Nanobody mutations against a MoaD/ThiS family protein

The starting design is a nanobody modelled against a strand and a neighbouring helix of the MoaD/ThiS family protein from Xylanibacillus composti.

Starting nanobody: QVQLVEYGGGSVQAGGYLRLSCVASGSTSGIDIMGWYRQAPGKERELVASILNGIISLYADSVKGRFTISRDNAKNTVYLQMNSLKPEDTAVYYCAAKEMGARRRDYWGQGTQVTVSS

Target: MKVMFSANGKLREALKGDVELYIEASSCSLHDAIRLVGEQLQPGQRDLLLDEDQHTVHQHILLAVNDEMVTEDEWLRDGDRISVLMPMAGG

Residues are numbered sequentially along each chain, not by an antibody scheme. In the binder's CDR2 loop, Ile55 and Ser57 make backbone hydrogen bonds with target Glu24 and Tyr22, while Leu52, Ile56 and Leu58 gather around target Leu36. Binder Ile33, Tyr37, Ser50 and Lys98 surround target Glu39 on the helix, and CDR3 reaches target Arg46, Glu52 and His55.

Nothing was measured in a laboratory: all structures are predicted, and each effect is judged from the computed interface.

1. Problem: The starting design is the first running best. What does L52S/R104Q do to it? Solution: The modelled interface deteriorates, and the pair is dropped. Binder Leu52 lay against target Asp32 and Leu36, and binder Arg104 against target Glu52 and His55. The variant cannot be placed reliably, so its contacts offer no explanation.

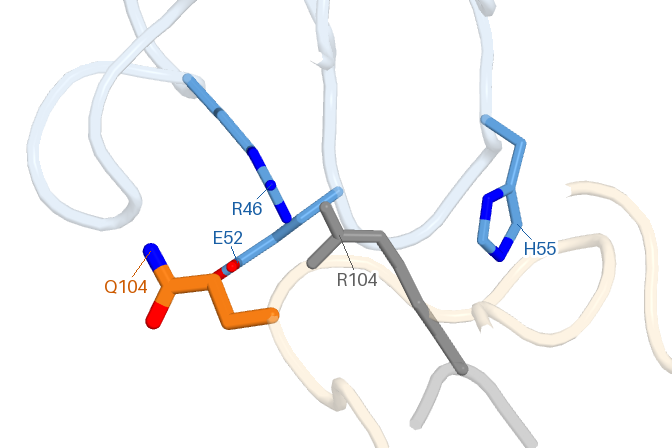
R104Q, overlaid on the earlier design's pose, with the old side chain gray, the new one orange and target Arg46, Glu52 and His55 blue. Throughout, dashed lines are the polar contacts of just the one model drawn; some don't hold up in repeat predictions, and the text doesn't count them.

2. Problem: How does K98R/G101D, in CDR3, compare with the running best? Solution: It is predicted to boost binding and is carried forward. Binder Arg98 keeps the salt bridge to target Glu39, adding packing against Arg46 and a hydrogen bond to Gln54. Binder Asp101 rests on target His55, replacing a backbone hydrogen bond. Arginine's broad, hydrogen-bonding tip may help, but neither mutation is tested alone.

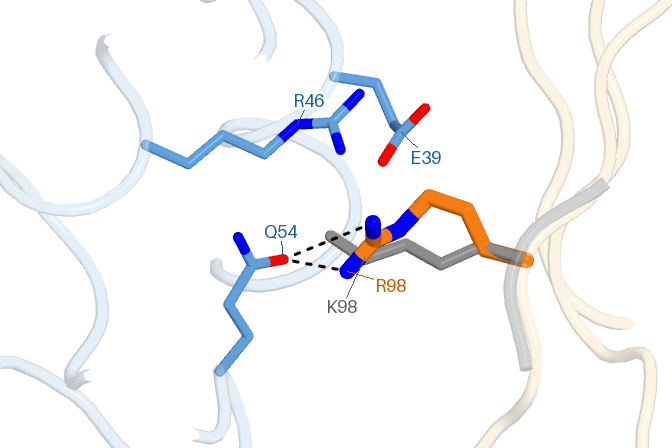
K98R with target Glu39, Arg46 and Gln54.

3. Problem: What follows from L58N/R98K? Solution: Predicted binding diminishes sharply, so the running best stands. Binder Asn58 still meets target Leu21 and Leu36 and gains a hydrogen bond to the latter's backbone, but a polar amide probably suits these greasy neighbours poorly. Restoring binder Lys98 also gives up the bond to target Gln54.

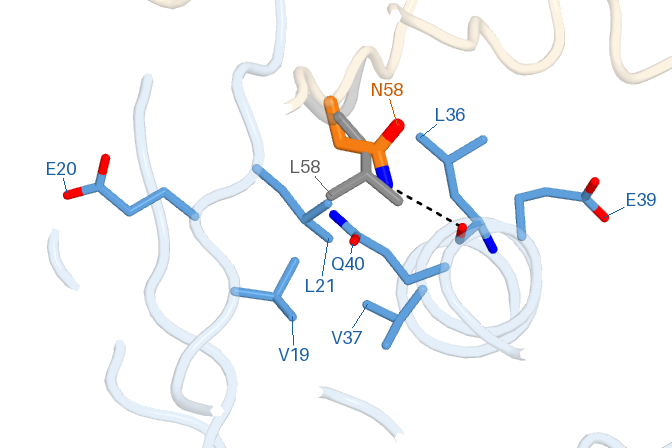
L58N with nearby target residues, including Leu21 and Leu36.

4. Problem: What is the effect of I55V/I56M in CDR2? Solution: The modelled interface holds about level, and the pair is not kept. Binder Val55 retains the bond to target Glu24, which uses only backbone atoms. Met56 occupies much the same hydrophobic patch, exchanging target Leu21 for Asp32 and Ala33.

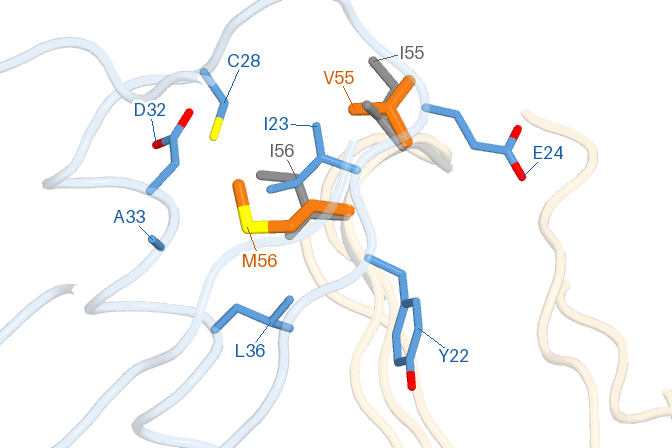
I55V/I56M with target residues including Ile23, Glu24, Cys28 and Leu36.

5. Problem: How does a design with I33T/Y59H fare? Solution: Its modelled interface deteriorates greatly, and it is set aside. In CDR1, the smaller Thr33 keeps target Glu39 but no longer reaches Arg35. In CDR2, His59 loses the tyrosine's contact with target Tyr22. Either loss of packing could contribute.

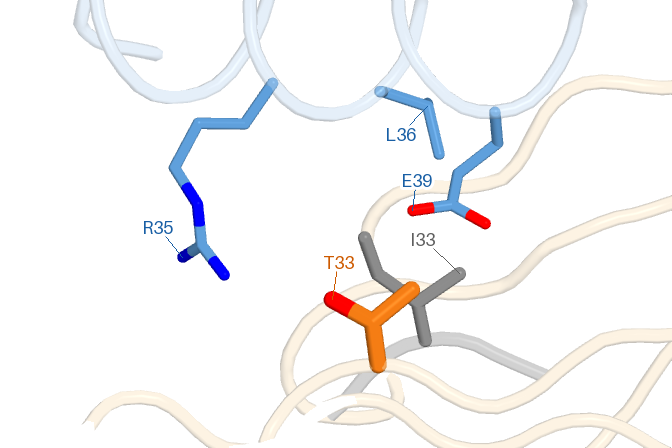
I33T with target Arg35, Leu36 and Glu39.

6. Problem: What happens with S50T/R98Q? Solution: The pair is predicted to diminish binding and is dropped. Binder Thr50 adds contact with target Leu36, but Gln98 offers target Glu39 only a neutral hydrogen bond and leaves Arg46 and Gln54. Losing the salt bridge is a plausible cause.

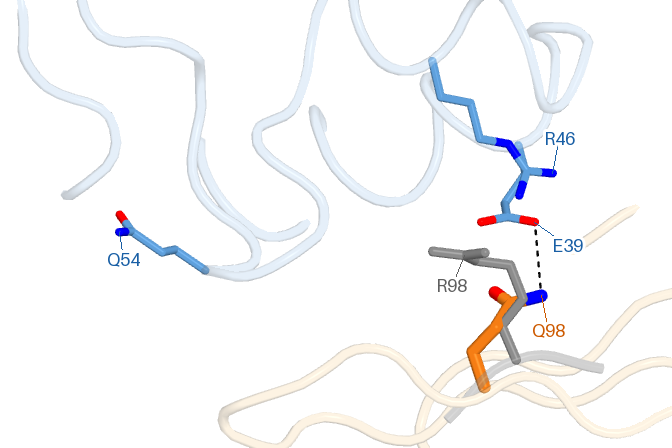
R98Q with target Glu39, Arg46 and Gln54.

7. Problem: M100R/D106N makes CDR3 more positive. What results? Solution: The modelled interface improves, giving a new running best. Binder Arg100 only grazes target Arg35, as methionine did, and Asn106 loses the aspartate's salt bridge to target Arg46. These contacts do not explain the gain.

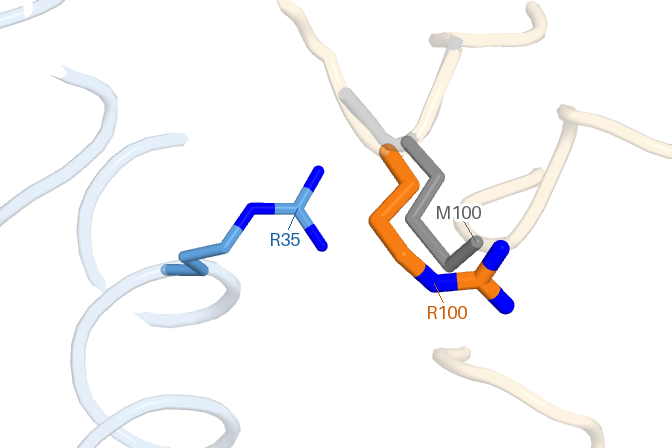
M100R with target Arg35.

8. Problem: Where does D101E/R103P leave the design? Solution: Predicted binding diminishes, and neither mutation stays. Binder residue 101 remains marginal to target His55, while Pro103 loses the arginine's faint contacts with target Glu52, Asp53 and His55. Proline may constrain the loop, but such light contacts settle little.

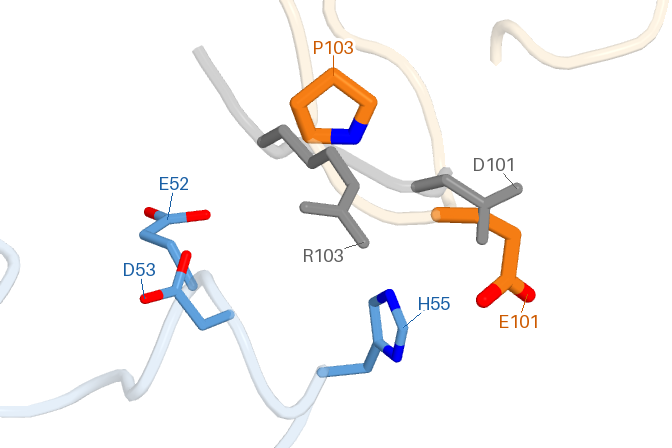
D101E/R103P with target Glu52, Asp53 and His55.

9. Problem: What does I51L/S57F do in CDR2? Solution: It is predicted to boost binding greatly and joins the running best. Binder Phe57 keeps the backbone hydrogen bond to target Tyr22 and now lays a ring against Tyr22 and Glu24. Binder residue 51 hardly meets target Leu36 before or after, so the added aromatic packing is the likelier cause, though it is not isolated.

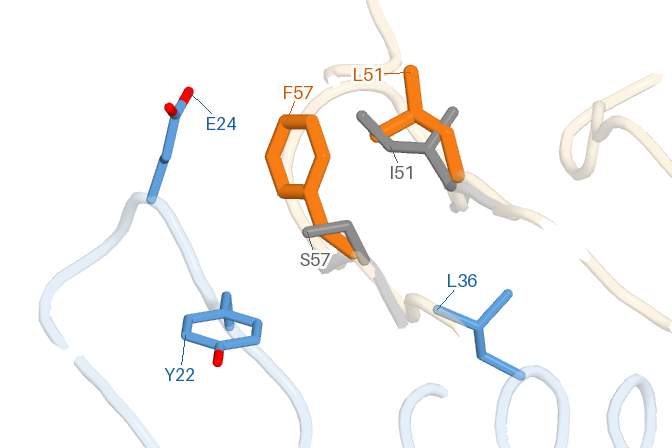
I51L/S57F with target Tyr22, Glu24 and Leu36.

10. Problem: How does F57S/R103K compare? Solution: The modelled interface deteriorates, leaving the running best unchanged. Binder Ser57 holds the backbone bond but loses the packing on target Tyr22 and Glu24. A new salt bridge from binder Lys103 to target Asp53 apparently does not compensate.

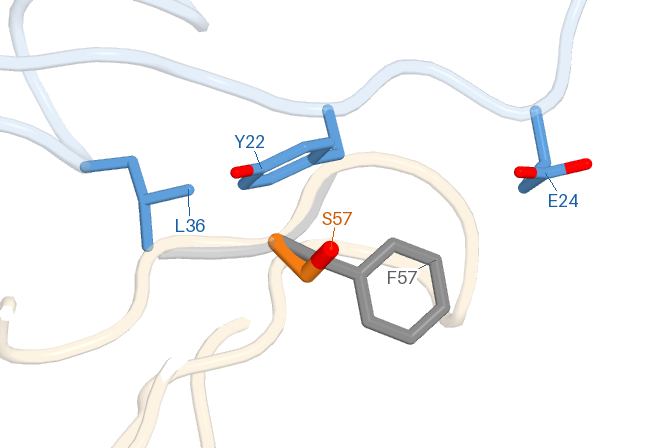
F57S with target Tyr22, Glu24 and Leu36.

11. Problem: What comes of L52M/F57T? Solution: Predicted binding diminishes steeply, and the design is discarded. Binder Met52 keeps target Asp32 and Leu36 and adds Arg35, while Thr57 retains only the backbone bond. The missing ring probably matters; flexible methionine or branched threonine may carry a further cost.

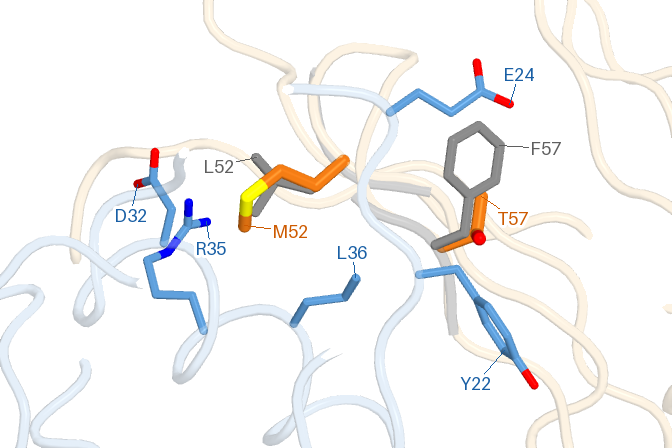
L52M/F57T with target Tyr22, Glu24, Asp32, Arg35 and Leu36.

12. Problem: I33K/L52R puts positive side chains at positions facing the target helix. What is the effect? Solution: The modelled interface deteriorates severely, and the pair is dropped. Binder Ile33 and Leu52 together covered target Asp32, Arg35, Leu36 and Glu39. No dependable arrangement emerges for the variant, so a poor fit of charges beside target Arg35 and Leu36 is only a conjecture.

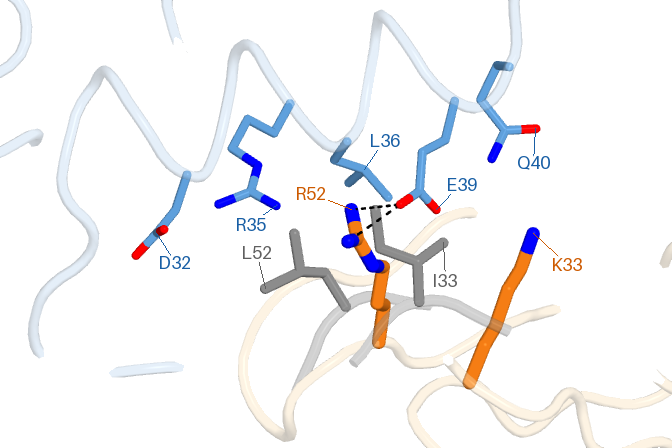
I33K/L52R with target Asp32, Arg35, Leu36, Glu39 and Gln40.

13. Problem: How does F57A/R104Y fare? Solution: It is predicted to diminish binding, so the running best stays. Binder Ala57 keeps the backbone bond without the ring's packing. Tyr104 finds no lasting partner, whereas the arginine formed a salt bridge with target Asp47 and lay against Glu52. Both losses may count.

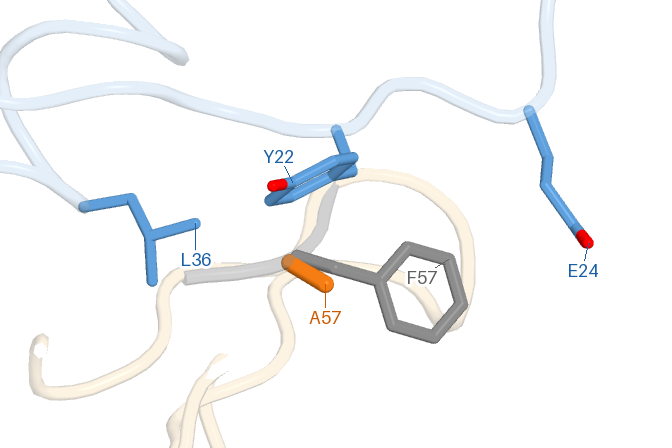
F57A with target Tyr22, Glu24 and Leu36.

14. Problem: What does F57R/Y59S change? Solution: The modelled interface deteriorates, and the pair is not adopted. Binder Arg57 still lies against target Tyr22 and forms a salt bridge with Glu24, but Ser59 loses contact with Tyr22. That target ring may prefer aromatic neighbours, although the two effects cannot be separated.

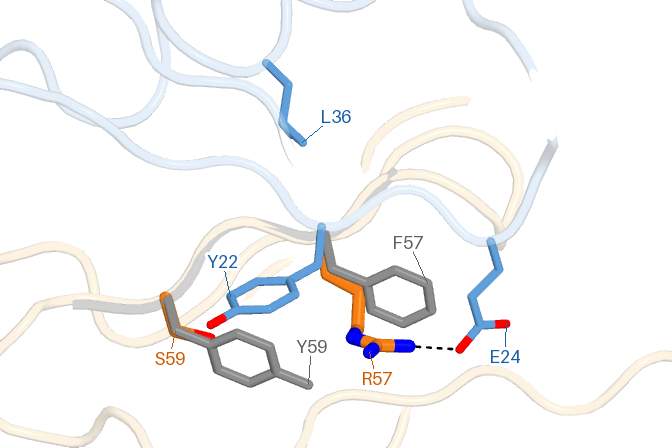
F57R/Y59S with target Tyr22, Glu24 and Leu36.

15. Problem: What is the outcome of Y59M/D101Q? Solution: Binding is predicted to diminish, and the design is set aside. Binder Met59 does not hold target Tyr22, and binder Arg104 loses its packing on target Glu52. Gln101 only brushes target His55, as aspartate did, which points tentatively to the loss of binder Tyr59.

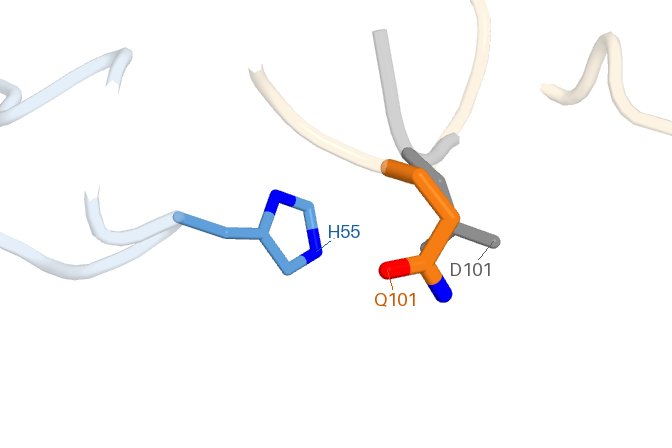
D101Q with target His55.

16. Problem: How does the interface respond to I33F/R98L? Solution: It deteriorates greatly in the model, and the running best remains. Binder Phe33 shifts from target Arg35 to Leu36. Leu98 touches target Glu39 but cannot form a salt bridge, and binder Tyr37 loses its hydrogen bond to that side chain. Leaving the carboxylate short of polar partners probably outweighs the contacts gained elsewhere.

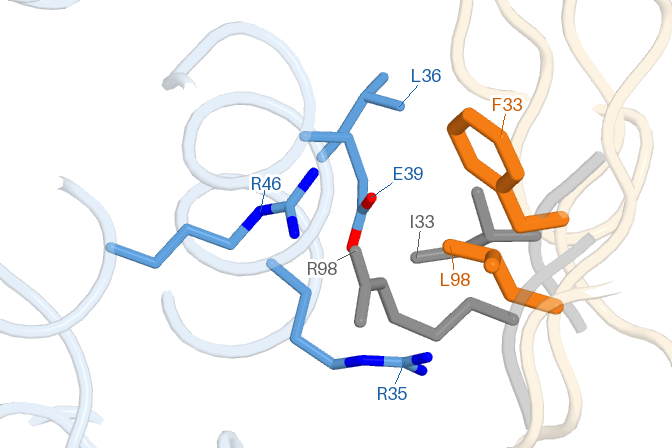
I33F/R98L with target Arg35, Leu36, Glu39 and Arg46.

17. Problem: What results from N53D/R104H? Solution: Predicted binding is essentially unchanged, and the pair is not kept. Binder Asp53 brings a like charge near target Asp32, while His104 keeps target Glu52 but loses the salt bridge to Asp47. Binder Ile33 gains contact with target Leu36. These changes may be minor or may cancel.

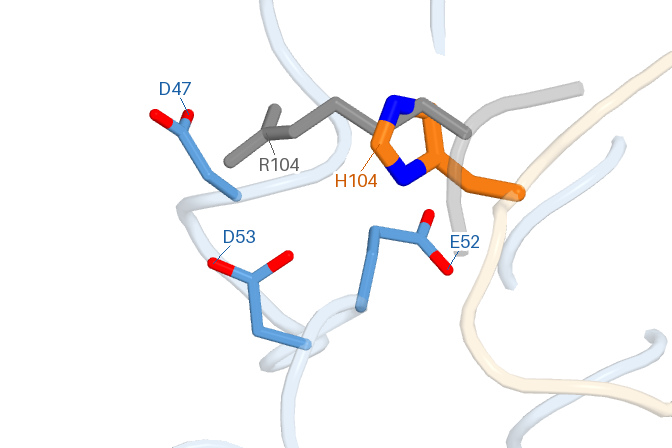
R104H with target Asp47, Glu52 and Asp53.

The overall best is design 9, carrying I51L/S57F/K98R/M100R/G101D/D106N. Its interface is confidently modelled and greatly improved over the start.

Final nanobody: QVQLVEYGGGSVQAGGYLRLSCVASGSTSGIDIMGWYRQAPGKERELVASLLNGIIFLYADSVKGRFTISRDNAKNTVYLQMNSLKPEDTAVYYCAARERDARRRNYWGQGTQVTVSS

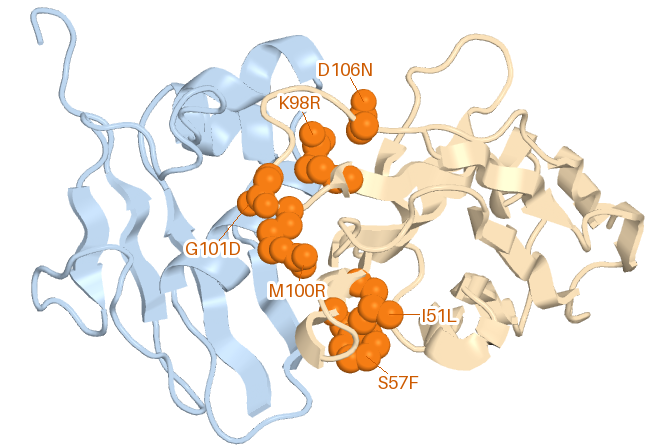
The whole final complex, with the target pale blue, the binder pale orange and side chains that differ from the start as orange spheres.

Along the target strand, the predictions favor backbone pairing from binder positions 55 and 57, with aromatic Phe57 and Tyr59 against target Tyr22. Beside these, they favor hydrophobic side chains at binder 52, 56 and 58, covering target Leu21, Ile23 and Leu36. On the helix, they favor binder Ile33 across target Arg35 and Glu39, with binder Tyr37 and a positive residue at 98, arginine in the best design, answering the glutamate's charge.

The predictions disfavor designs that remove either CDR2 ring, put polar or charged residues at binder 33, 52 or 58, or neutralize 98. Conservative changes at binder 55 and 56 appear tolerated, and the outlying salt bridges from 104 and 106 appear dispensable. Because mutations came in pairs, each preference for a single position remains an inference.